Q: The target is a VWA-like domain-containing protein from Bacillaceae.

Target sequence: MSWQRELLKIMQKNKNKKVALAIDTSNSQTDQSLIEKLRTFIKEMNPDTTLIQADFKIRDISNVTEEKALTYYKHGKSSYTDVLEWANEEEIDTLLYVTDLTGYIYDELTLKPFIYWLVPDQFKPKAPFGKVLNIT

Starting minibinder: GEEEEEEELKEIFKEIFEEILDLDDEQFDEAFDALFELIEAIEESKKNGSFSSEIIRAYKKLERLARKYFPGDMSKILKKLFKIIKALQ

A: Every structure and binding outcome here is computed, and none is measured.

Q: Would the swaps p.Lys10Ser and p.Glu43Asp make the binder better?

A: Probably, yes: the predicted gain is large, and the pair becomes the running best. In the binder's first helix, Ser10 grazes target Glu44 as lysine did. In its second, Asp43 keeps the salt bridge to target Lys43 and stays near the like-charged Glu44. Binder Phe36 newly meets target Phe41, but these small shifts hardly explain so large a gain.

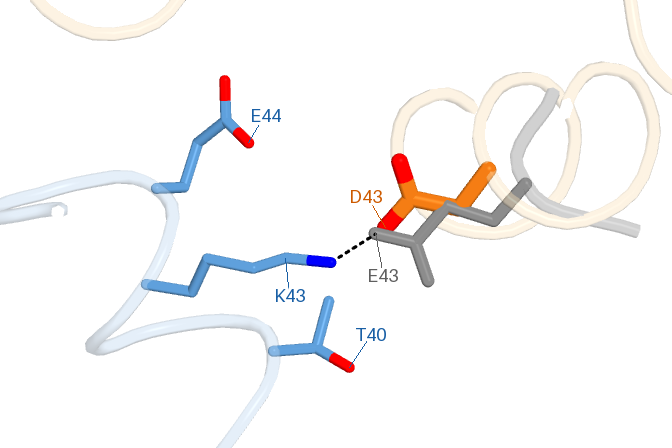
The p.Glu43Asp swap beside target Thr40, Lys43 and Glu44, with the old side chain gray, the new one orange and target residues blue. Only one of the repeated predictions is pictured each time, with dashes for its possible hydrogen bonds; only those that persist from model to model count as bonds in the text.

Q: Would it bind better or worse after p.Lys14Arg and p.Asp33Ser?

A: Better, the prediction says, so both carry forward. Arg14, in the first helix, still lies against target Met45 and adds a hydrogen bond to the backbone of target Glu44. Binder Ser10 now hydrogen-bonds to that glutamate too. Ser33 gives up a salt bridge to target Lys37, a loss the new bonds may outweigh.

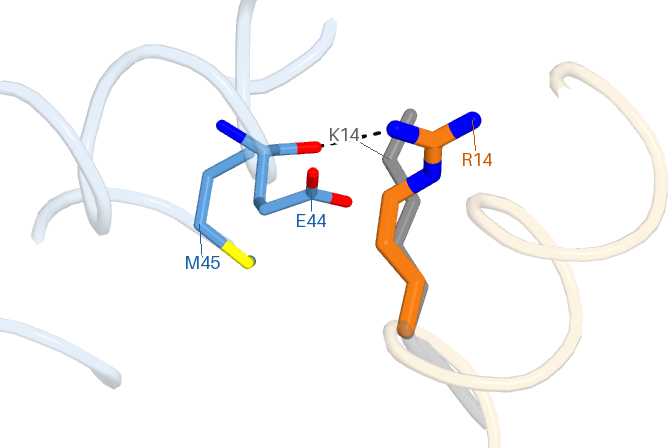
The p.Lys14Arg swap beside target Glu44 and Met45.

Q: In what direction, if any, would p.Phe36Met move binding?

A: Upward, by prediction, and it joins the running best. This second-helix position keeps its contact with target Thr40 and Phe41 while letting go of Lys37. Flexible methionine may settle against that surface more comfortably than a rigid ring.

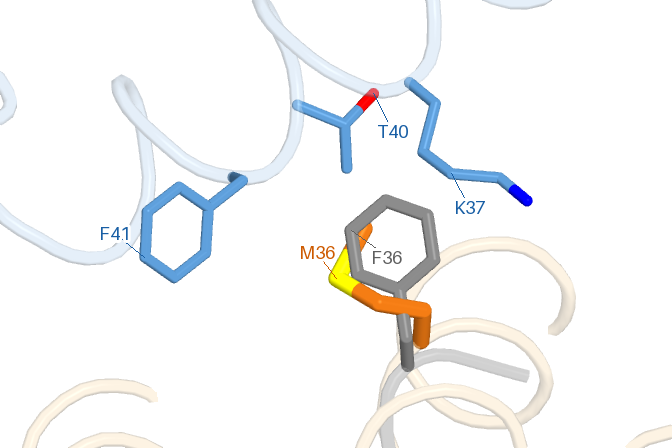
The p.Phe36Met swap with target Lys37, Thr40 and Phe41.

Q: Can I order p.Asp24Glu without worrying about losing binding?

A: Yes, predicted binding holds steady, though the swap isn't kept. Asp24, in the loop between the binder's first two helices, hydrogen-bonds through its backbone to target Arg5. Glu24 only brushes that arginine, so this particular bond seems dispensable.

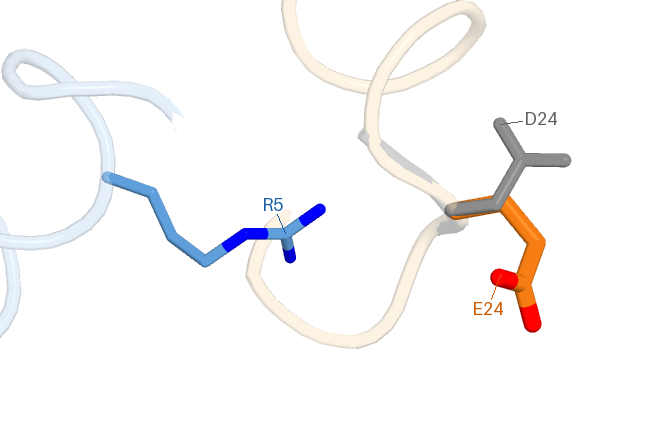
The p.Asp24Glu swap near target Arg5.

Q: Would p.Glu4Ala improve the binder?

A: Probably not; it looks unchanged in the model, and the running best stands. Early in the first helix, neither side chain makes lasting contact with the target.

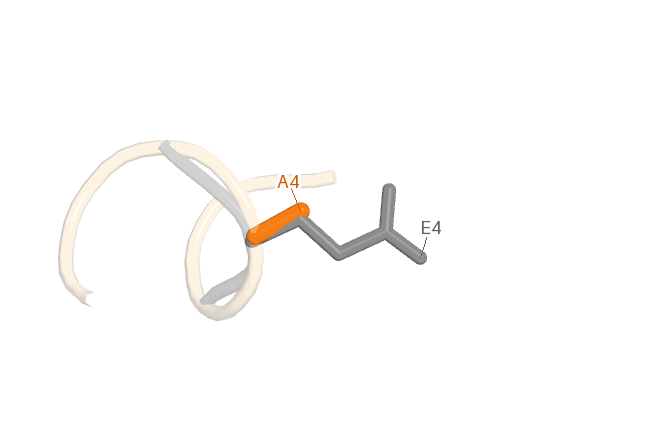
The p.Glu4Ala swap, with no target residue close enough to draw.

Q: Better or worse after p.Asp25Asn and p.Phe28Ile?

A: Much worse, by prediction, so both are dropped. The model can no longer place the binder reliably. Early in the second helix, Asp25 forms a salt bridge with target Arg5, and Phe28 rests against target Gln4, Arg5 and Leu8. Losing either the charge or the broad ring could be responsible.

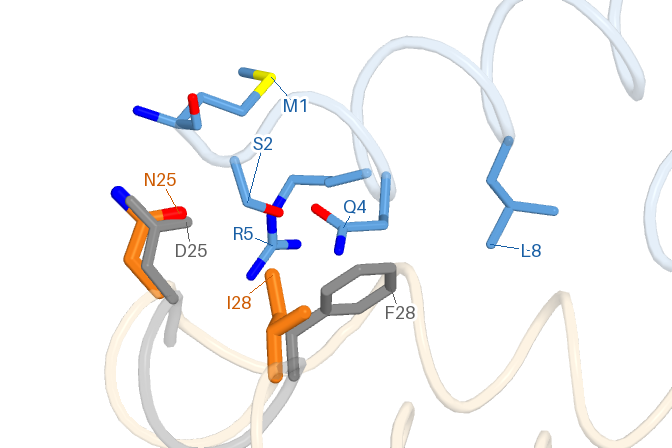
The p.Phe28Ile and p.Asp25Asn swaps laid onto the earlier pose, by target Met1, Ser2, Gln4, Arg5 and Leu8.

Q: Which way, if any, would p.Asp24Trp and p.Asp25Ile move binding?

A: Sharply downward in the prediction, and neither is kept. No dependable binding arrangement emerges. Both aspartates engage target Arg5, one by its backbone and one by its charge, and greasy replacements plausibly suit that positive neighbor poorly.

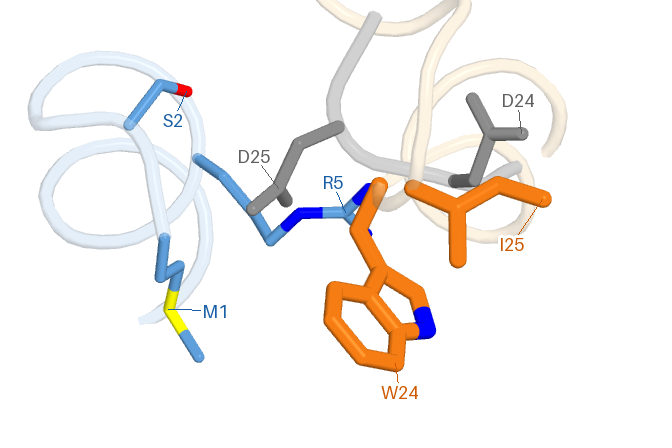
The p.Asp25Ile and p.Asp24Trp swaps laid onto the earlier pose, by target Met1, Ser2 and Arg5.

Q: Can I order p.Glu18Asp with p.Leu23Tyr without losing binding?

A: No, predicted binding drops, so the running best stays. In the first helix, Asp18 turns a glancing contact with target Gln12 into a hydrogen bond. In the loop, Tyr23 preserves the backbone bond to target Arg5, and binder Glu40 now leans on target Lys37. These contacts don't explain the decline.

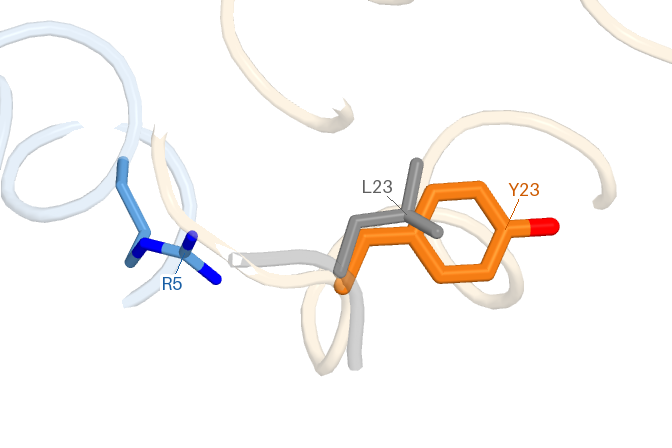
The p.Leu23Tyr swap beside target Arg5.

Q: Would p.Phe17Tyr and p.Phe28Gly make the binder better?

A: Probably not; it looks far worse in the model, which finds no trustworthy placement, and the pair is discarded. Phe17, in the first helix, sits against the target's hydrophobic Leu8, Phe41 and Met45. Tyrosine brings a polar hydroxyl there, while glycine removes the ring beside target Gln4, Arg5 and Leu8 and may loosen the second helix.

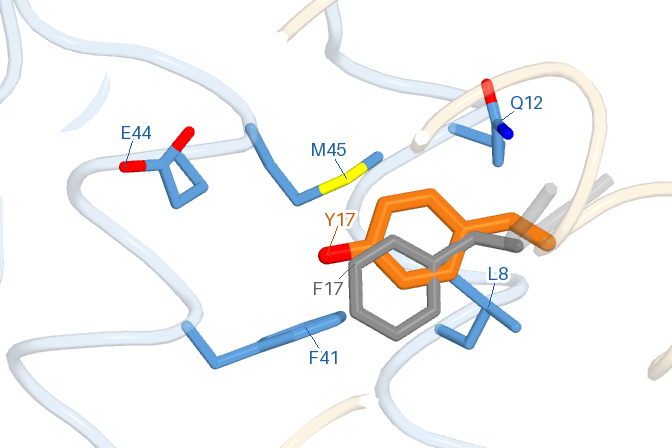
The p.Phe17Tyr swap among target Leu8, Gln12, Phe41, Glu44 and Met45.

Q: Would it bind better or worse after p.Arg14Gly and p.Leu21Val?

A: Neither; predicted binding is similar, and the running best is unchanged. Gly14 loses touch with target Glu44 and Met45. Val21, further along the first helix, retains leucine's backbone bond to target Arg5 and its contact with Leu8 and Lys9. Binder Lys47 settles against target Glu67, and binder Asp43 no longer crowds target Glu44. Those shifts may compensate, or Arg14 may simply be optional.

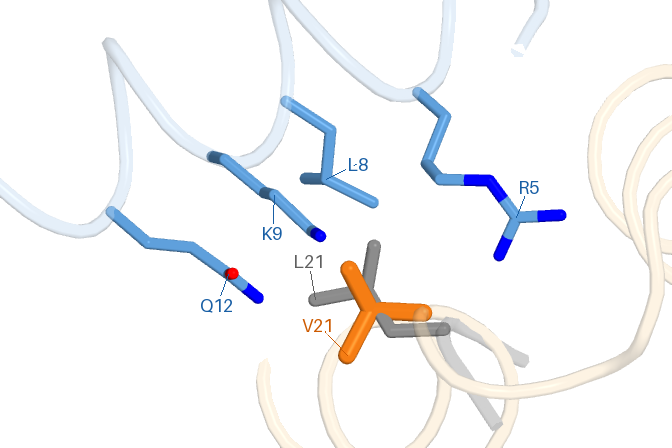
The p.Leu21Val swap with target Arg5, Leu8, Lys9 and Gln12.

Q: In what direction would p.Asp25Glu and p.Lys79Glu move binding, if at all?

A: Predicted binding stays put, and the pair isn't adopted. The longer Glu25 keeps the salt bridge to target Arg5, reaches Met1 and hydrogen-bonds to the backbone of Ser2, with no evident net benefit. Position 79, in the binder's fourth helix, has no lasting target contact with either charge.

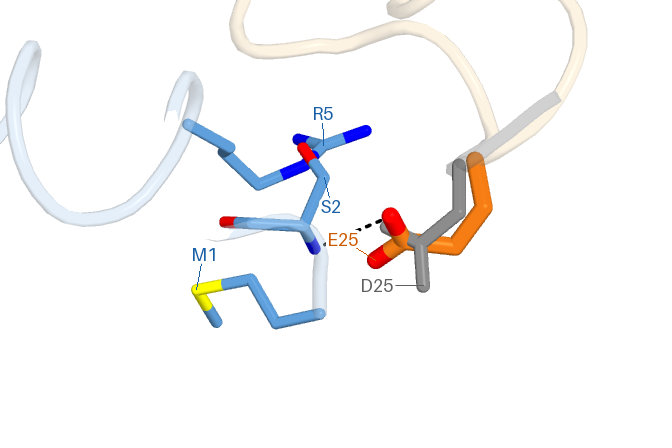
The p.Asp25Glu swap by target Met1, Ser2 and Arg5.

Q: Is it safe to order p.Leu23Met, p.Phe28Met, p.Ile39Val and p.Asp43Pro together?

A: No, binding is predicted to fall steeply, and all are rejected. The binder's position becomes uncertain. The swaps alter the loop beside target Arg5, remove the ring against target Leu8, shorten the side chain against target Glu44 and replace the partner of target Lys43. Proline may also distort the second helix, so the blame can't be assigned.

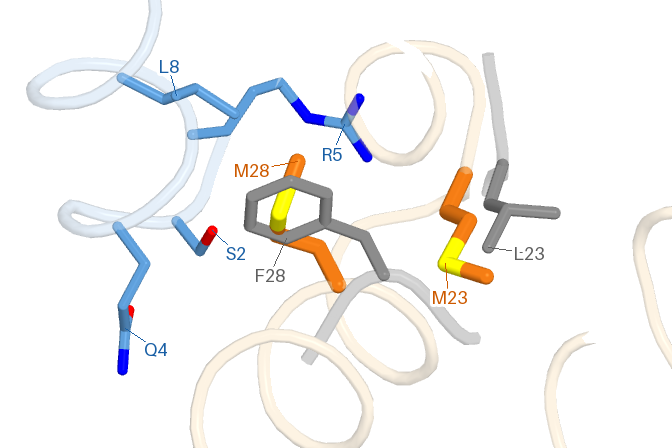
The p.Phe28Met and p.Leu23Met swaps near target Ser2, Gln4, Arg5 and Leu8.

Q: Would p.Asp29Glu and p.Glu40Pro make the binder better?

A: Probably not; the prediction is far worse, and neither stays. Glu29 still touches target Ser2 but loses aspartate's hydrogen bond. Position 40 goes from brushing target Lys37 and Thr40 to brushing only Thr40. Proline lacks the backbone hydrogen a helix needs, so it may disturb the second helix, though the lost bond could matter too.

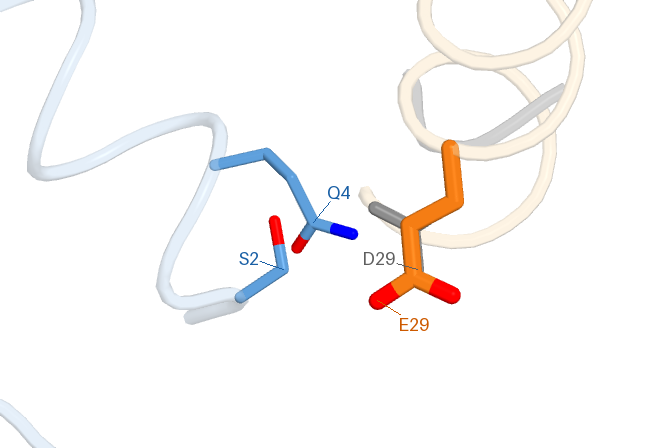
The p.Asp29Glu swap beside target Ser2 and Gln4.

Q: Better or worse after p.Glu18Ala, p.Asp25Glu, p.Lys46Arg and p.Lys47Arg?

A: Better, as modelled, and all four enter the running best. Late in the second helix, Arg47 keeps lysine's salt bridge to target Glu67 and also lies against it, while Arg46 remains out of steady contact. Ala18 only skims target Gln12, as glutamate did. Glu25 here touches target Met1 without bridging to Arg5. The closer fit at Glu67 may help, but no swap is tested alone.

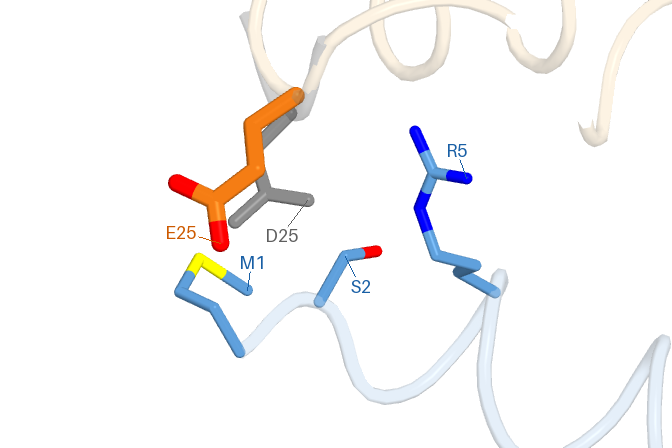
The p.Asp25Glu swap with target Met1, Ser2 and Arg5.

Q: Which way, if any, would p.Phe32Tyr move binding?

A: Neither way in the prediction, so phenylalanine stays. Both rings, on the second helix, rest against target Gln4 and Phe41, and binder Glu40 picks up a salt bridge to target Lys37. With polar Gln4 alongside, this site seems able to accommodate a hydroxyl.

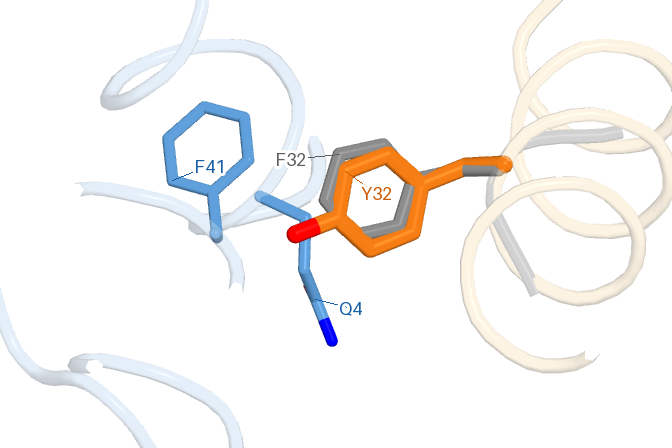
The p.Phe32Tyr swap beside target Gln4 and Phe41.

Q: Can I order p.Ile39Asp without worrying about losing binding?

A: No, a large drop is predicted, and the swap is set aside. Ile39, in the second helix, lies against target Glu44. Aspartate puts a negative charge beside that negative side chain, and binder Phe13 loses its own contact with it. Repulsion is the likely cause, and a restored salt bridge from binder Glu25 to target Arg5 doesn't make up for it.

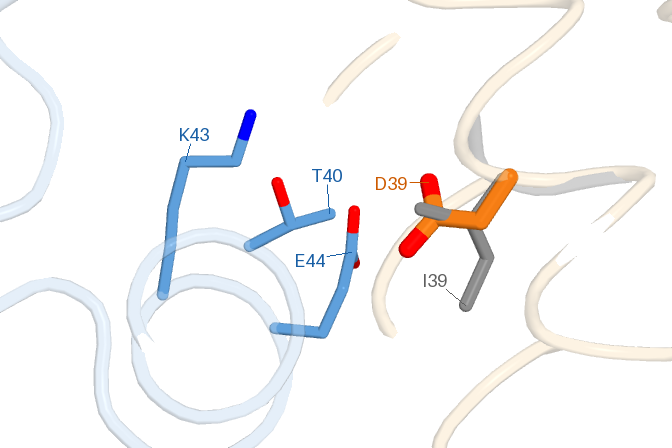
The p.Ile39Asp swap near target Thr40, Lys43 and Glu44.

Q: Would p.Phe17Tyr with p.Ile20Leu improve the binder?

A: Probably not; it looks far worse in the model and isn't kept. Tyr17 still meets target Leu8, Phe41 and Met45, while position 20, also in the first helix, shifts its faint contact from target Leu8 to Arg5. Burying a hydroxyl in that greasy patch may be costly. That fits both rounds with Tyr17, although neither isolates it.

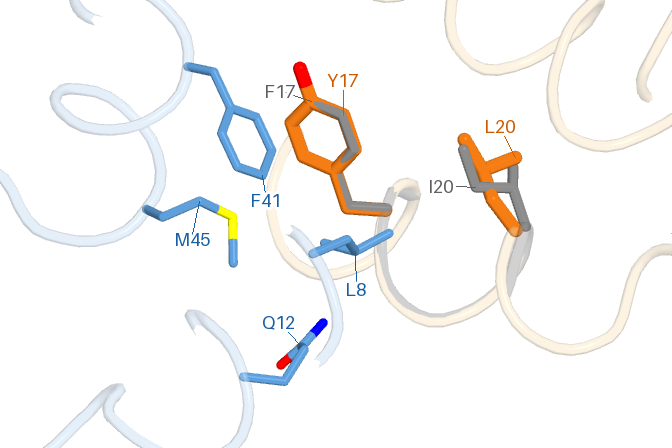
The p.Phe17Tyr and p.Ile20Leu swaps by target Leu8, Gln12, Phe41 and Met45.

Q: Would it bind better or worse after p.Ile20Val, p.Met36Phe, p.Glu40Ile and p.Asp43Ser?

A: Much worse, apparently, so the prediction leaves the running best in place. Val20 loses its light touch on target Leu8. Phe36 trades target Thr40 for Lys37, Ile40 does the reverse, and Ser43 forfeits the salt bridge to target Lys43. Binder Ser10 and Arg14 rearrange their hydrogen bonds, and binder Asp29 loses its bond to target Ser2. Undoing the earlier methionine gain probably contributes.

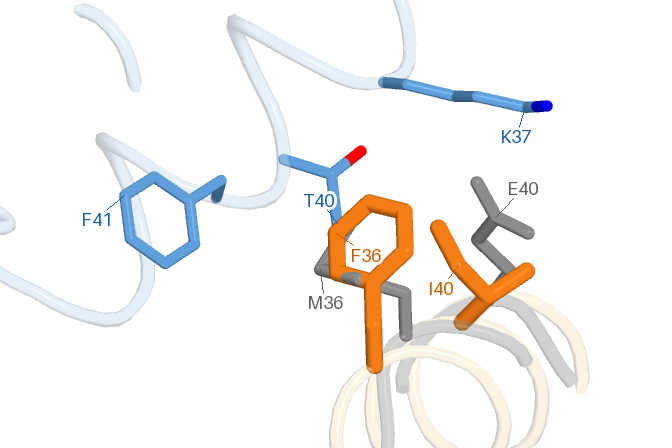
The p.Met36Phe and p.Glu40Ile swaps with target Lys37, Thr40 and Phe41.

Q: In what direction, if any, would p.Ser10Ala, p.Phe13Met, p.Leu21Asn and p.Glu25Val move binding?

A: Far downward, by prediction, with no reliable complex, and none carries forward. Ala10 cannot make serine's hydrogen bond to target Glu44, and Met13 replaces the ring against that residue. Asn21 puts a polar group by target Leu8, and Val25 removes the acid near target Met1 and Arg5. Any of these could contribute.

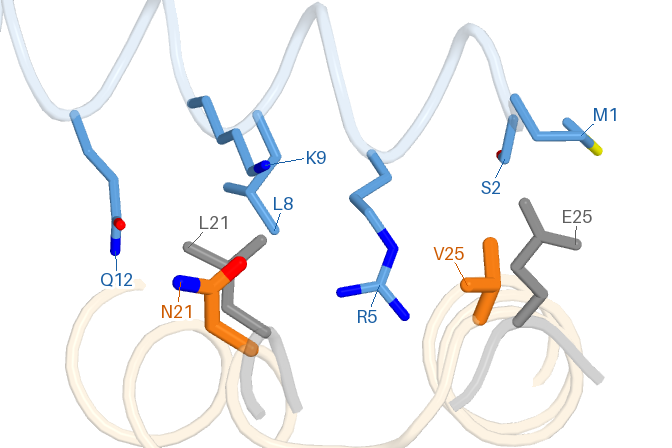
The p.Leu21Asn and p.Glu25Val swaps laid onto the earlier pose, by target Met1, Ser2, Arg5, Leu8, Lys9 and Gln12.

Q: Which design comes out best overall?

A: The one carrying p.Lys10Ser, p.Lys14Arg, p.Glu18Ala, p.Asp25Glu, p.Asp33Ser, p.Phe36Met, p.Glu43Asp, p.Lys46Arg and p.Lys47Arg. It is predicted to bind far better than the start, with a confidently modelled interface.

Final sequence: GEEEEEEELSEIFREIFAEILDLDEEQFDEAFSALMELIEAIDESRRNGSFSSEIIRAYKKLERLARKYFPGDMSKILKKLFKIIKALQ

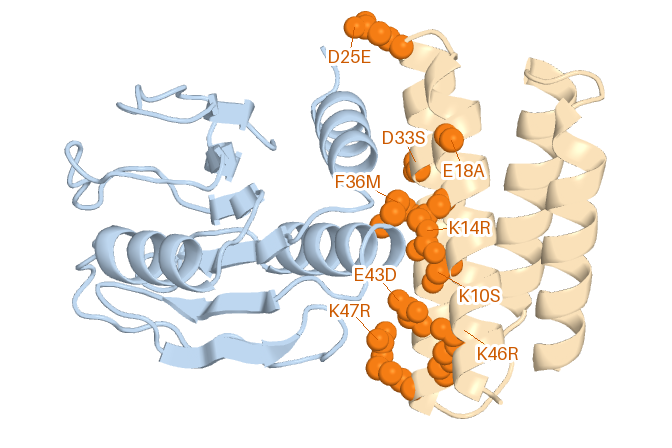
The whole final complex, target pale blue and binder pale orange, with side chains that differ from the start as orange spheres.

Q: What does this target want from a binder?

A: The predictions favor hydrophobic cover for target Leu8, Phe41 and Met45, supplied by binder Phe17, Leu21, Phe28, Phe32 and Met36. Methionine beats phenylalanine at 36, and tyrosine is tolerated at 32. Every variant that changes Phe17 or Phe28 fares far worse, though always with other swaps present.

Around that core, they favor the binder's backbone bonds to target Arg5, an acid at binder position 25 nearby, and binder Asp29 at target Ser2. Target Glu44 is well served by nonpolar binder Phe13 and Ile39, with hydrogen bonds from binder Ser10 and the possibly optional Arg14. Binder Asp43 and Arg47 offer opposite charges to target Lys43 and Glu67.

The clearest thing to avoid is an acid at binder position 39. On evidence from combined swaps, the predictions also argue against a hydroxyl at 17, losing the ring at 28 or the charge at 25, and proline within the second helix.